User: What is the target, and where does the binder sit?

Expert: It is a WXG100 family type VII secretion target from Amycolatopsis. The site covers two helical stretches and the loop between them. Every structure and outcome here is a model's prediction, plausible but untested by experiment.

User: The binder is a nanobody, and both chains are numbered sequentially rather than by an antibody scheme.

Target: MDASPDGGTEAAATTFAARAQEATRNLYRQASGLDGGGGLGSAAEVSEVLASLRLLTENVGRSLPELGAWLERRMCAGDLPQREFDAITRSVFDAASALARAQNLTMQLSQELGAAEVASRELMA

Starting binder: QVQLVESGGGLVQAGGSLRLSCAASGSPISNLQVGWYRQAPGKQRDFLAVIFLFGATYYADSVKGRFTISRDNAKNTAYLQMNSLKVEDTAVYYCAARSQYNTDKEYWGQGTQVTVSS

Here is the predicted structure of the unmutated complex.
Amino acid sequence: MDASPDGGTEAAATTFAARAQEATRNLYRQASGLDGGGGLGSAAEVSEVLASLRLLTENVGRSLPELGAWLERRMCAGDLPQREFDAITRSVFDAASALARAQNLTMQLSQELGAAEVASRELMA
Amino acid sequence: QVQLVESGGGLVQAGGSLRLSCAASGSPISNLQVGWYRQAPGKQRDFLAVIFLFGATYYADSVKGRFTISRDNAKNTAYLQMNSLKVEDTAVYYCAARSQYNTDKEYWGQGTQVTVSS
Repeated sequence: MDASPDGGTEAAATTFAARAQEATRNLYRQASGLDGGGGLGSAAEVSEVLASLRLLTENVGRSLPELGAWLERRMCAGDLPQREFDAITRSVFDAASALARAQNLTMQLSQELGAAEVASRELMA
Repeated sequence: QVQLVESGGGLVQAGGSLRLSCAASGSPISNLQVGWYRQAPGKQRDFLAVIFLFGATYYADSVKGRFTISRDNAKNTAYLQMNSLKVEDTAVYYCAARSQYNTDKEYWGQGTQVTVSS
């Protein structure tokens, strides 16, 4: 039976990414009332959700450079002819560039979620 | 508009060392993939080394083990440390960069002459 899942690091990383996607989708369902009208019950609950989303975005921001660094190191481990090296170097640069810009956006997102959290706590007083 | 200025070239004896600098302006160097190239008279430009956005480095076989690329974000400068220099390393050395925010444009410095004498 050669179809067994690989329990290696690659499989674990994709599993965690899929769980994060599912959890944030479930947050949307809960907040919008799709789970039977419960929704969000208080400003305190909103503040706690914002705090958790801020931490989530910080963790996303920490992961993006690791993915970029992995792609760059994989390129550097290859022993490629000059012709193929130029094409692959450009593809790695395009991917790394998008990841670097995404990291900057997650920093900005984290800052705005923090501001929202602070403002929402004033409604709890 | 990114600008690159190389410095640190000059005359050096074979077996010696030299450190080239590539000072960047118009962008933090942390936003740049920086490469070093060289061109001897009448020859094609040769790739030497690159430092990628997230810090991985890669070297042409002809300089691997002798040259080291690095960058210093605080000084906004990339470096090429050249050790065990040979007469065949004589060339004009260029730095070049691409910005993560303008991926279709490649910026080049004016070059700095390195001359290795026996």

What does the variant F54E/Q100D do?

Expert: Predicted binding is much weaker, with no reliable pose. Binder F54 in CDR2 originally lies against target P65, G68, A69, E72, A96, L99 and A100, while Q100 in CDR3 hydrogen-bonds to target R101. A carboxylate probably suits F54's largely nonpolar patch poorly, though either edit could be responsible.

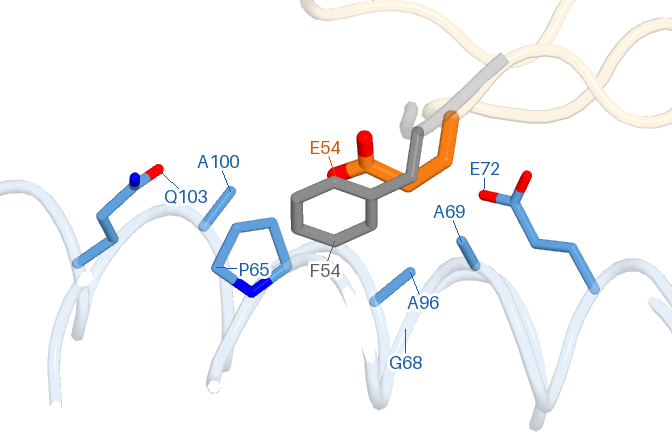
F54E near target P65, A69, E72 and A96, with the old side chain gray, the new one orange and target residues blue. In every panel, a dashed line is a polar contact in that particular model; the discussion ignores those that don't recur across predictions.

User: And F52K/T103W?

Expert: The modelled interface deteriorates. In CDR2, F52 touches target E72, C76 and T89, but lysine reaches only E72. In CDR3, tryptophan rests against target R90 and F93 but loses T103's backbone hydrogen bond to R90. The starting design stays.

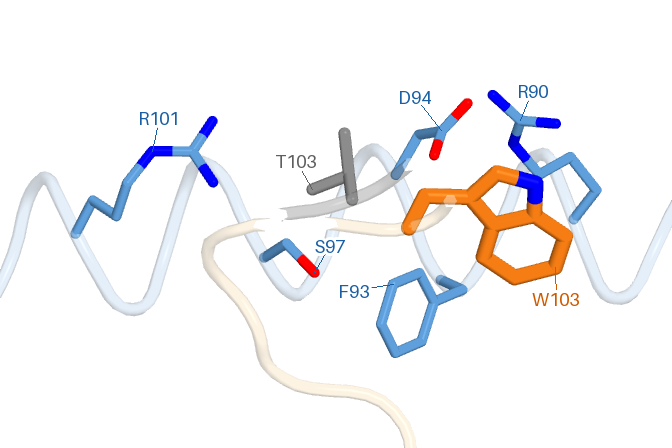
T103W beside target R90, F93 and D94.

User: What about I29V/F52L?

Expert: Predicted binding is stronger, making this the best design so far. Position 29 in CDR1 has no lasting target contact either way. L52 keeps target E72 and exchanges C76 and T89 for M75. These contacts don't clearly explain the gain.

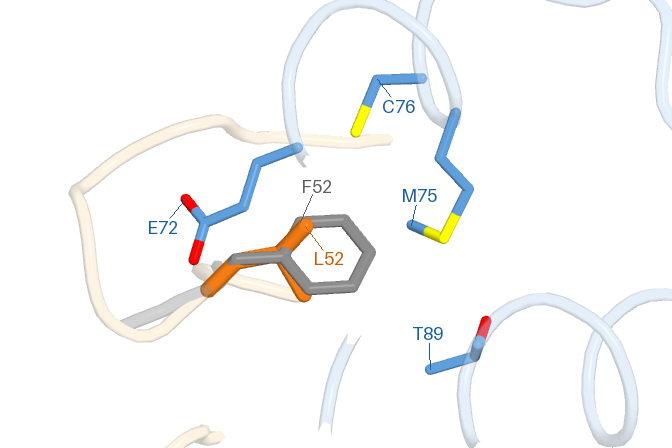
F52L among target E72, M75, C76 and T89.

User: How does L53Q/F54L fare on that background?

Expert: The modelled interface deteriorates sharply, and no dependable pose emerges. Before the edits, L53 in CDR2 covers target F93, A96 and S97, next to F54's patch. Making one residue polar and the other smaller plausibly undermines a shared hydrophobic anchor.

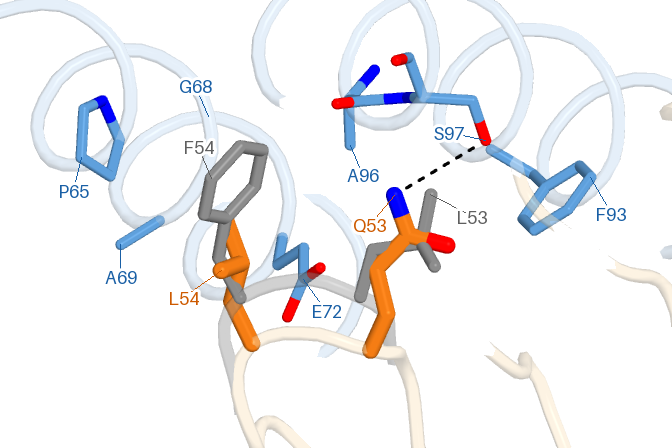
L53Q/F54L near target A69, E72, F93 and A96.

User: What happens with Y58I/R98E?

Expert: Predicted binding is far weaker. At CDR2 position 58, isoleucine keeps target C76 but loses tyrosine's contact with F85. In CDR3, E98 still touches target F93 and removes the like-charge pairing with target R90, yet any benefit from that fails to rescue the variant.

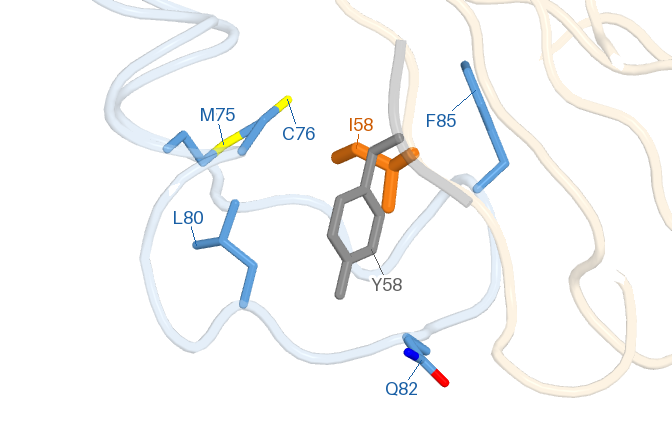
Y58I near target C76, L80 and F85.

User: And L52I/L53S?

Expert: The modelled interface deteriorates greatly. S53 keeps the backbone hydrogen bond to target E72 but loses F93 and S97. Binder R98 and T103 also leave F93. I52 reaches that ring and new hydrogen bonds form elsewhere, but they apparently cannot replace the lost nonpolar cover.

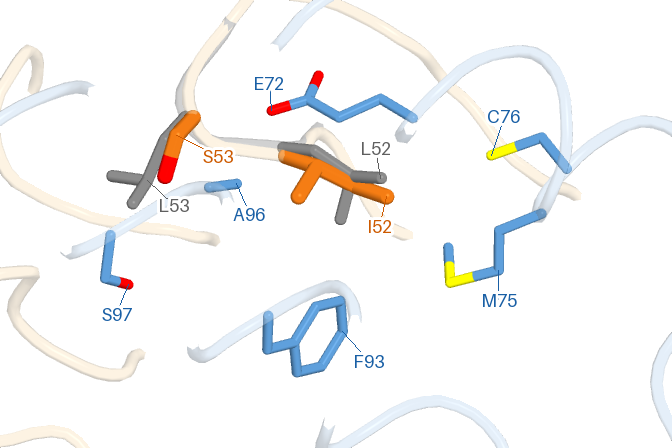
L52I/L53S near target E72, M75, F93 and A96.

User: What does F54W/R98K give?

Expert: Predicted binding weakens. W54 retains phenylalanine's contacts, adds target Q103 and hydrogen-bonds to the backbone of A96. K98 stays on target F93 without the close like charge at R90. Both look helpful, so the contacts leave this loss unexplained.

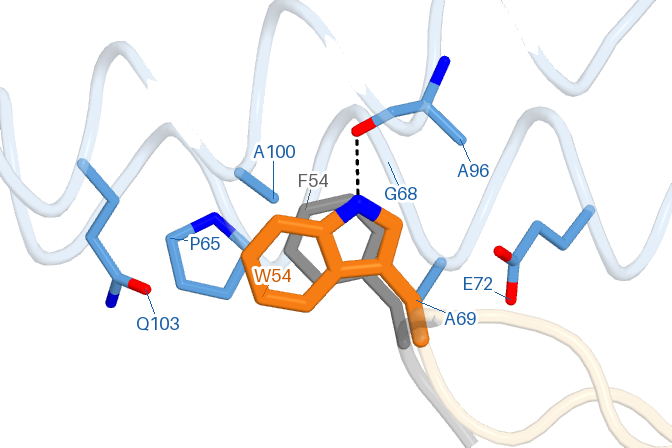
F54W among target P65, A69, A96 and Q103.

User: How about V50I/S99P?

Expert: The modelled interface is essentially unchanged, and I29V/F52L remains the best design so far. V50 in CDR2 only grazes target F85, and isoleucine makes no persistent contact. CDR3 position 99 merely brushes target F93 as either serine or proline.

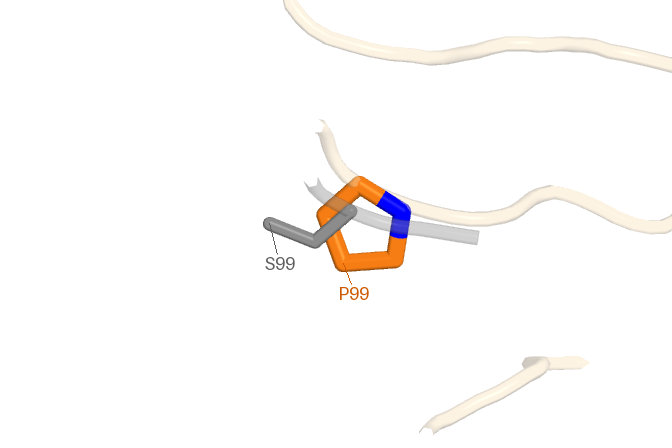
S99P, with no target residue near enough to draw.

User: What comes of Q33R/Q100M?

Expert: The modelled interface improves, and both edits carry forward. In CDR1, R33 keeps glutamine's contact with target F93 and adds a salt bridge to D86 and a hydrogen bond to T89. M100 preserves packing on target S97 and A100 and the backbone hydrogen bond to R101. The new charge pair may help, but neither edit is tested alone.

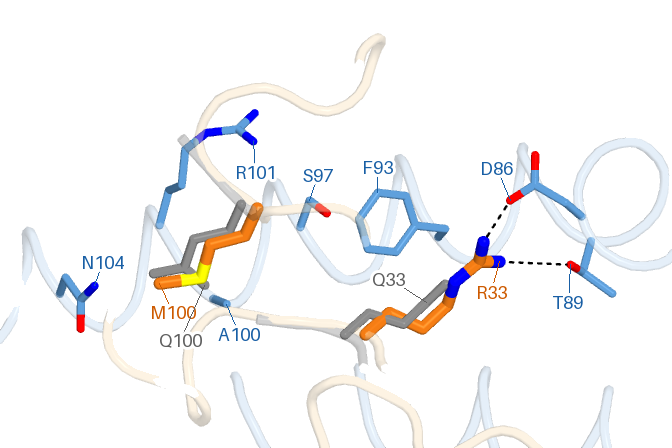
Q33R/Q100M with target D86, T89, F93, A100 and R101.

User: And L53Y/T57D on top of that?

Expert: Predicted binding becomes much weaker. Y53 keeps leucine's contacts, and CDR2 position 57 still only skims target C76. However, binder R33 loses its bonds to target D86 and T89, and framework F47 leaves target F85. The bulkier ring or added charge may shift how the nanobody sits.

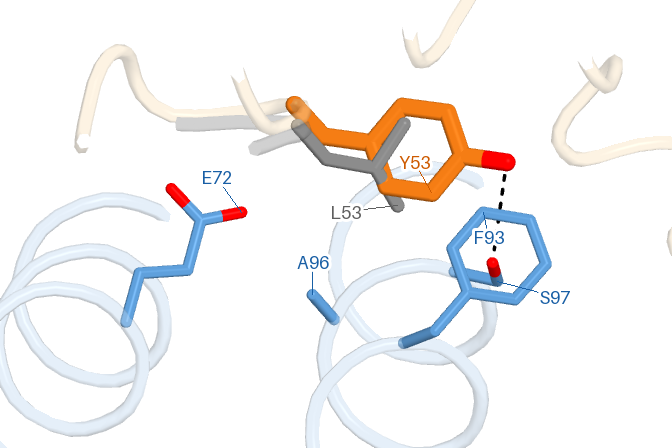
L53Y against target E72, F93, A96 and S97.

User: What about R33H/Y101F?

Expert: The modelled interface deteriorates. H33 gains a hydrogen bond to target S97 but gives up D86 and T89. In CDR3, F101 stays against target R101 but lacks the hydroxyl that likely made tyrosine's hydrogen bond to N104. Binder L53 and T103 also slip off target F93.

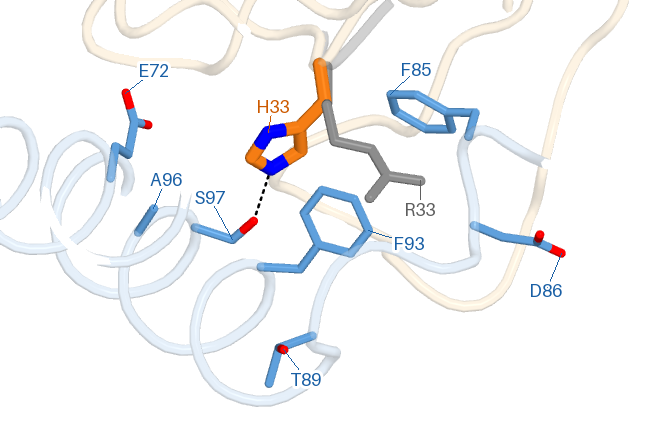
R33H near target D86, T89, F93 and S97.

User: How does L52G/M100W do?

Expert: Predicted binding is weaker. Without a side chain, G52 hardly meets target E72. W100 extends methionine's packing to target R101 and N104, but binder R33 loses its salt bridge to D86. Extra contact in CDR3 seemingly doesn't offset the losses elsewhere.

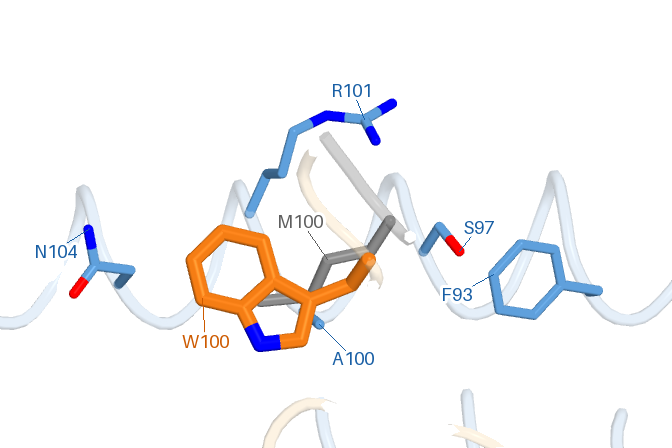
M100W beside target S97, A100, R101 and N104.

User: And R33I/Y101E?

Expert: The modelled interface deteriorates here too. I33 touches target F85 and F93 but cannot make arginine's polar bonds, and binder F47 and Y58 lose F85. Despite its opposite charge, E101 scarcely reaches target R101, suggesting that a ring lying along the arginine serves better.

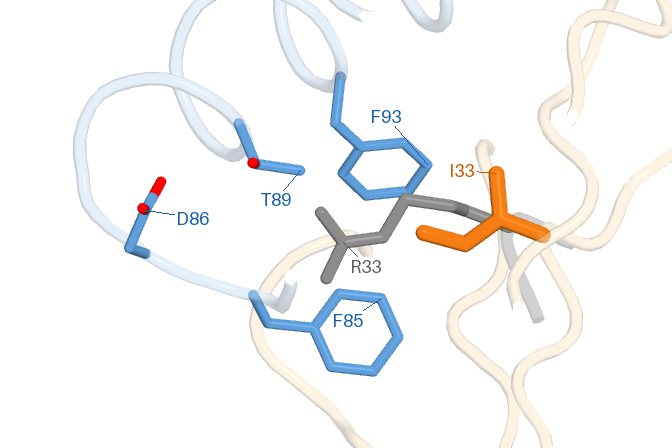
R33I near target F85, D86, T89 and F93.

User: What does L52F/S99N do?

Expert: Predicted binding is stronger, giving a new best design so far. L52 now touches only target E72, whereas the restored phenylalanine spans E72, M75, C76, F85 and T89. N99, like serine, just brushes target F93. Fuller packing may explain the gain, but leucine came out ahead in an earlier pairing, so the preference may depend on the other edits.

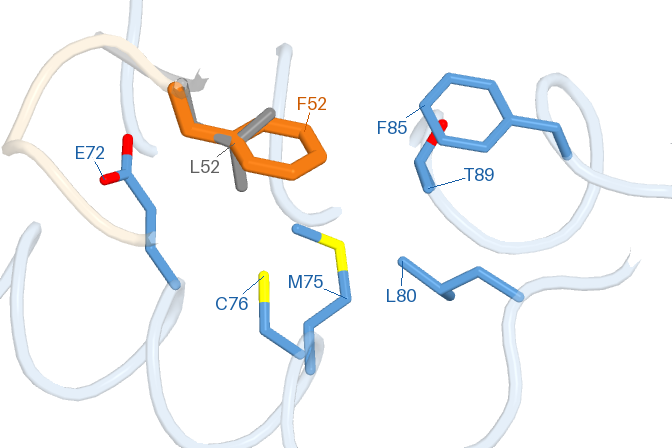
L52F among target E72, M75, C76, F85 and T89.

User: What about F54W/A56S?

Expert: The modelled interface deteriorates severely. This time W54 loses phenylalanine's contacts with target A96 and L99. Its CDR2 neighbor S56 keeps target E72 and C76 but drops alanine's contact with R73. The larger ring may fit poorly, though serine could share the blame.

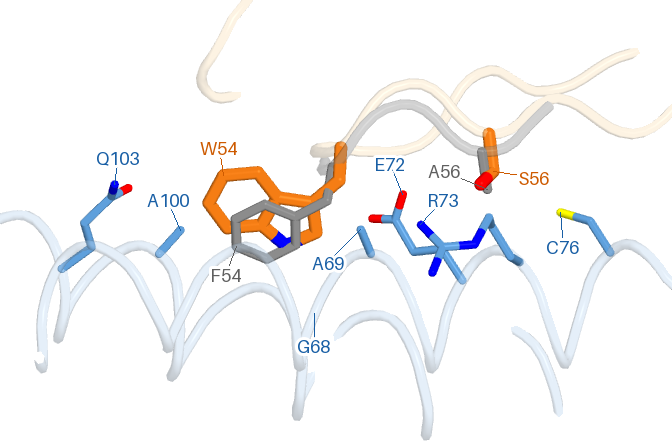
F54W/A56S near target A69, E72, R73, C76 and A100.

User: Which design is best overall?

Expert: The one carrying I29V/Q33R/S99N/Q100M, with F52 restored. Its predicted binding is far stronger than the start's, and its interface is confidently modelled.

Final binder: QVQLVESGGGLVQAGGSLRLSCAASGSPVSNLRVGWYRQAPGKQRDFLAVIFLFGATYYADSVKGRFTISRDNAKNTAYLQMNSLKVEDTAVYYCAARNMYNTDKEYWGQGTQVTVSS

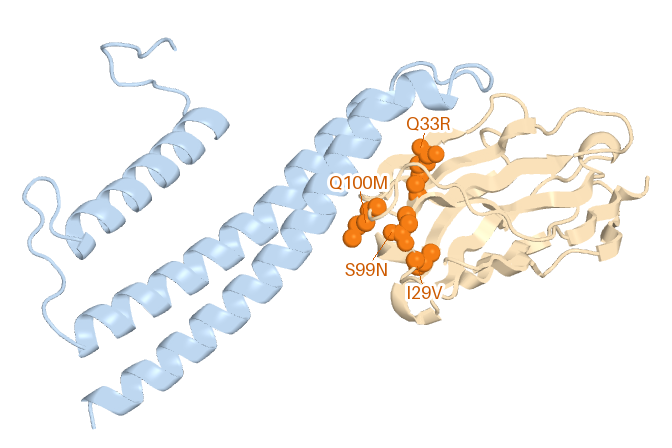
The final complex, with the target pale blue, the binder pale orange and side chains differing from the start as orange spheres.

User: So what does this target want from a binder?

Expert: The predictions favor a hydrophobic CDR2: F54 on the target patch around A69, A96 and L99, L53 on target F93, and, in the final context, F52 across target M75, C76 and F85. The backbone of binder residues 53 to 55 hydrogen-bonds to target E72, while binder F47 and Y58 reach the loop at Q82 and L80.

They also favor R33 and M100, which arrived together, and Y101 against target R101 and N104. In the final model, binder R33 rests on target F93 and binder R98 forms the salt bridge to target D86. Binder T103 hydrogen-bonds to target R90 and D94, and binder D104 pairs with R90.

Since all edits came in pairs, individual preferences are inferences. Still, the predictions argue against replacing L53 or F54, even with larger aromatics, against lysine or glycine at 52, and against the acidic substitutions tried, even beside a target arginine.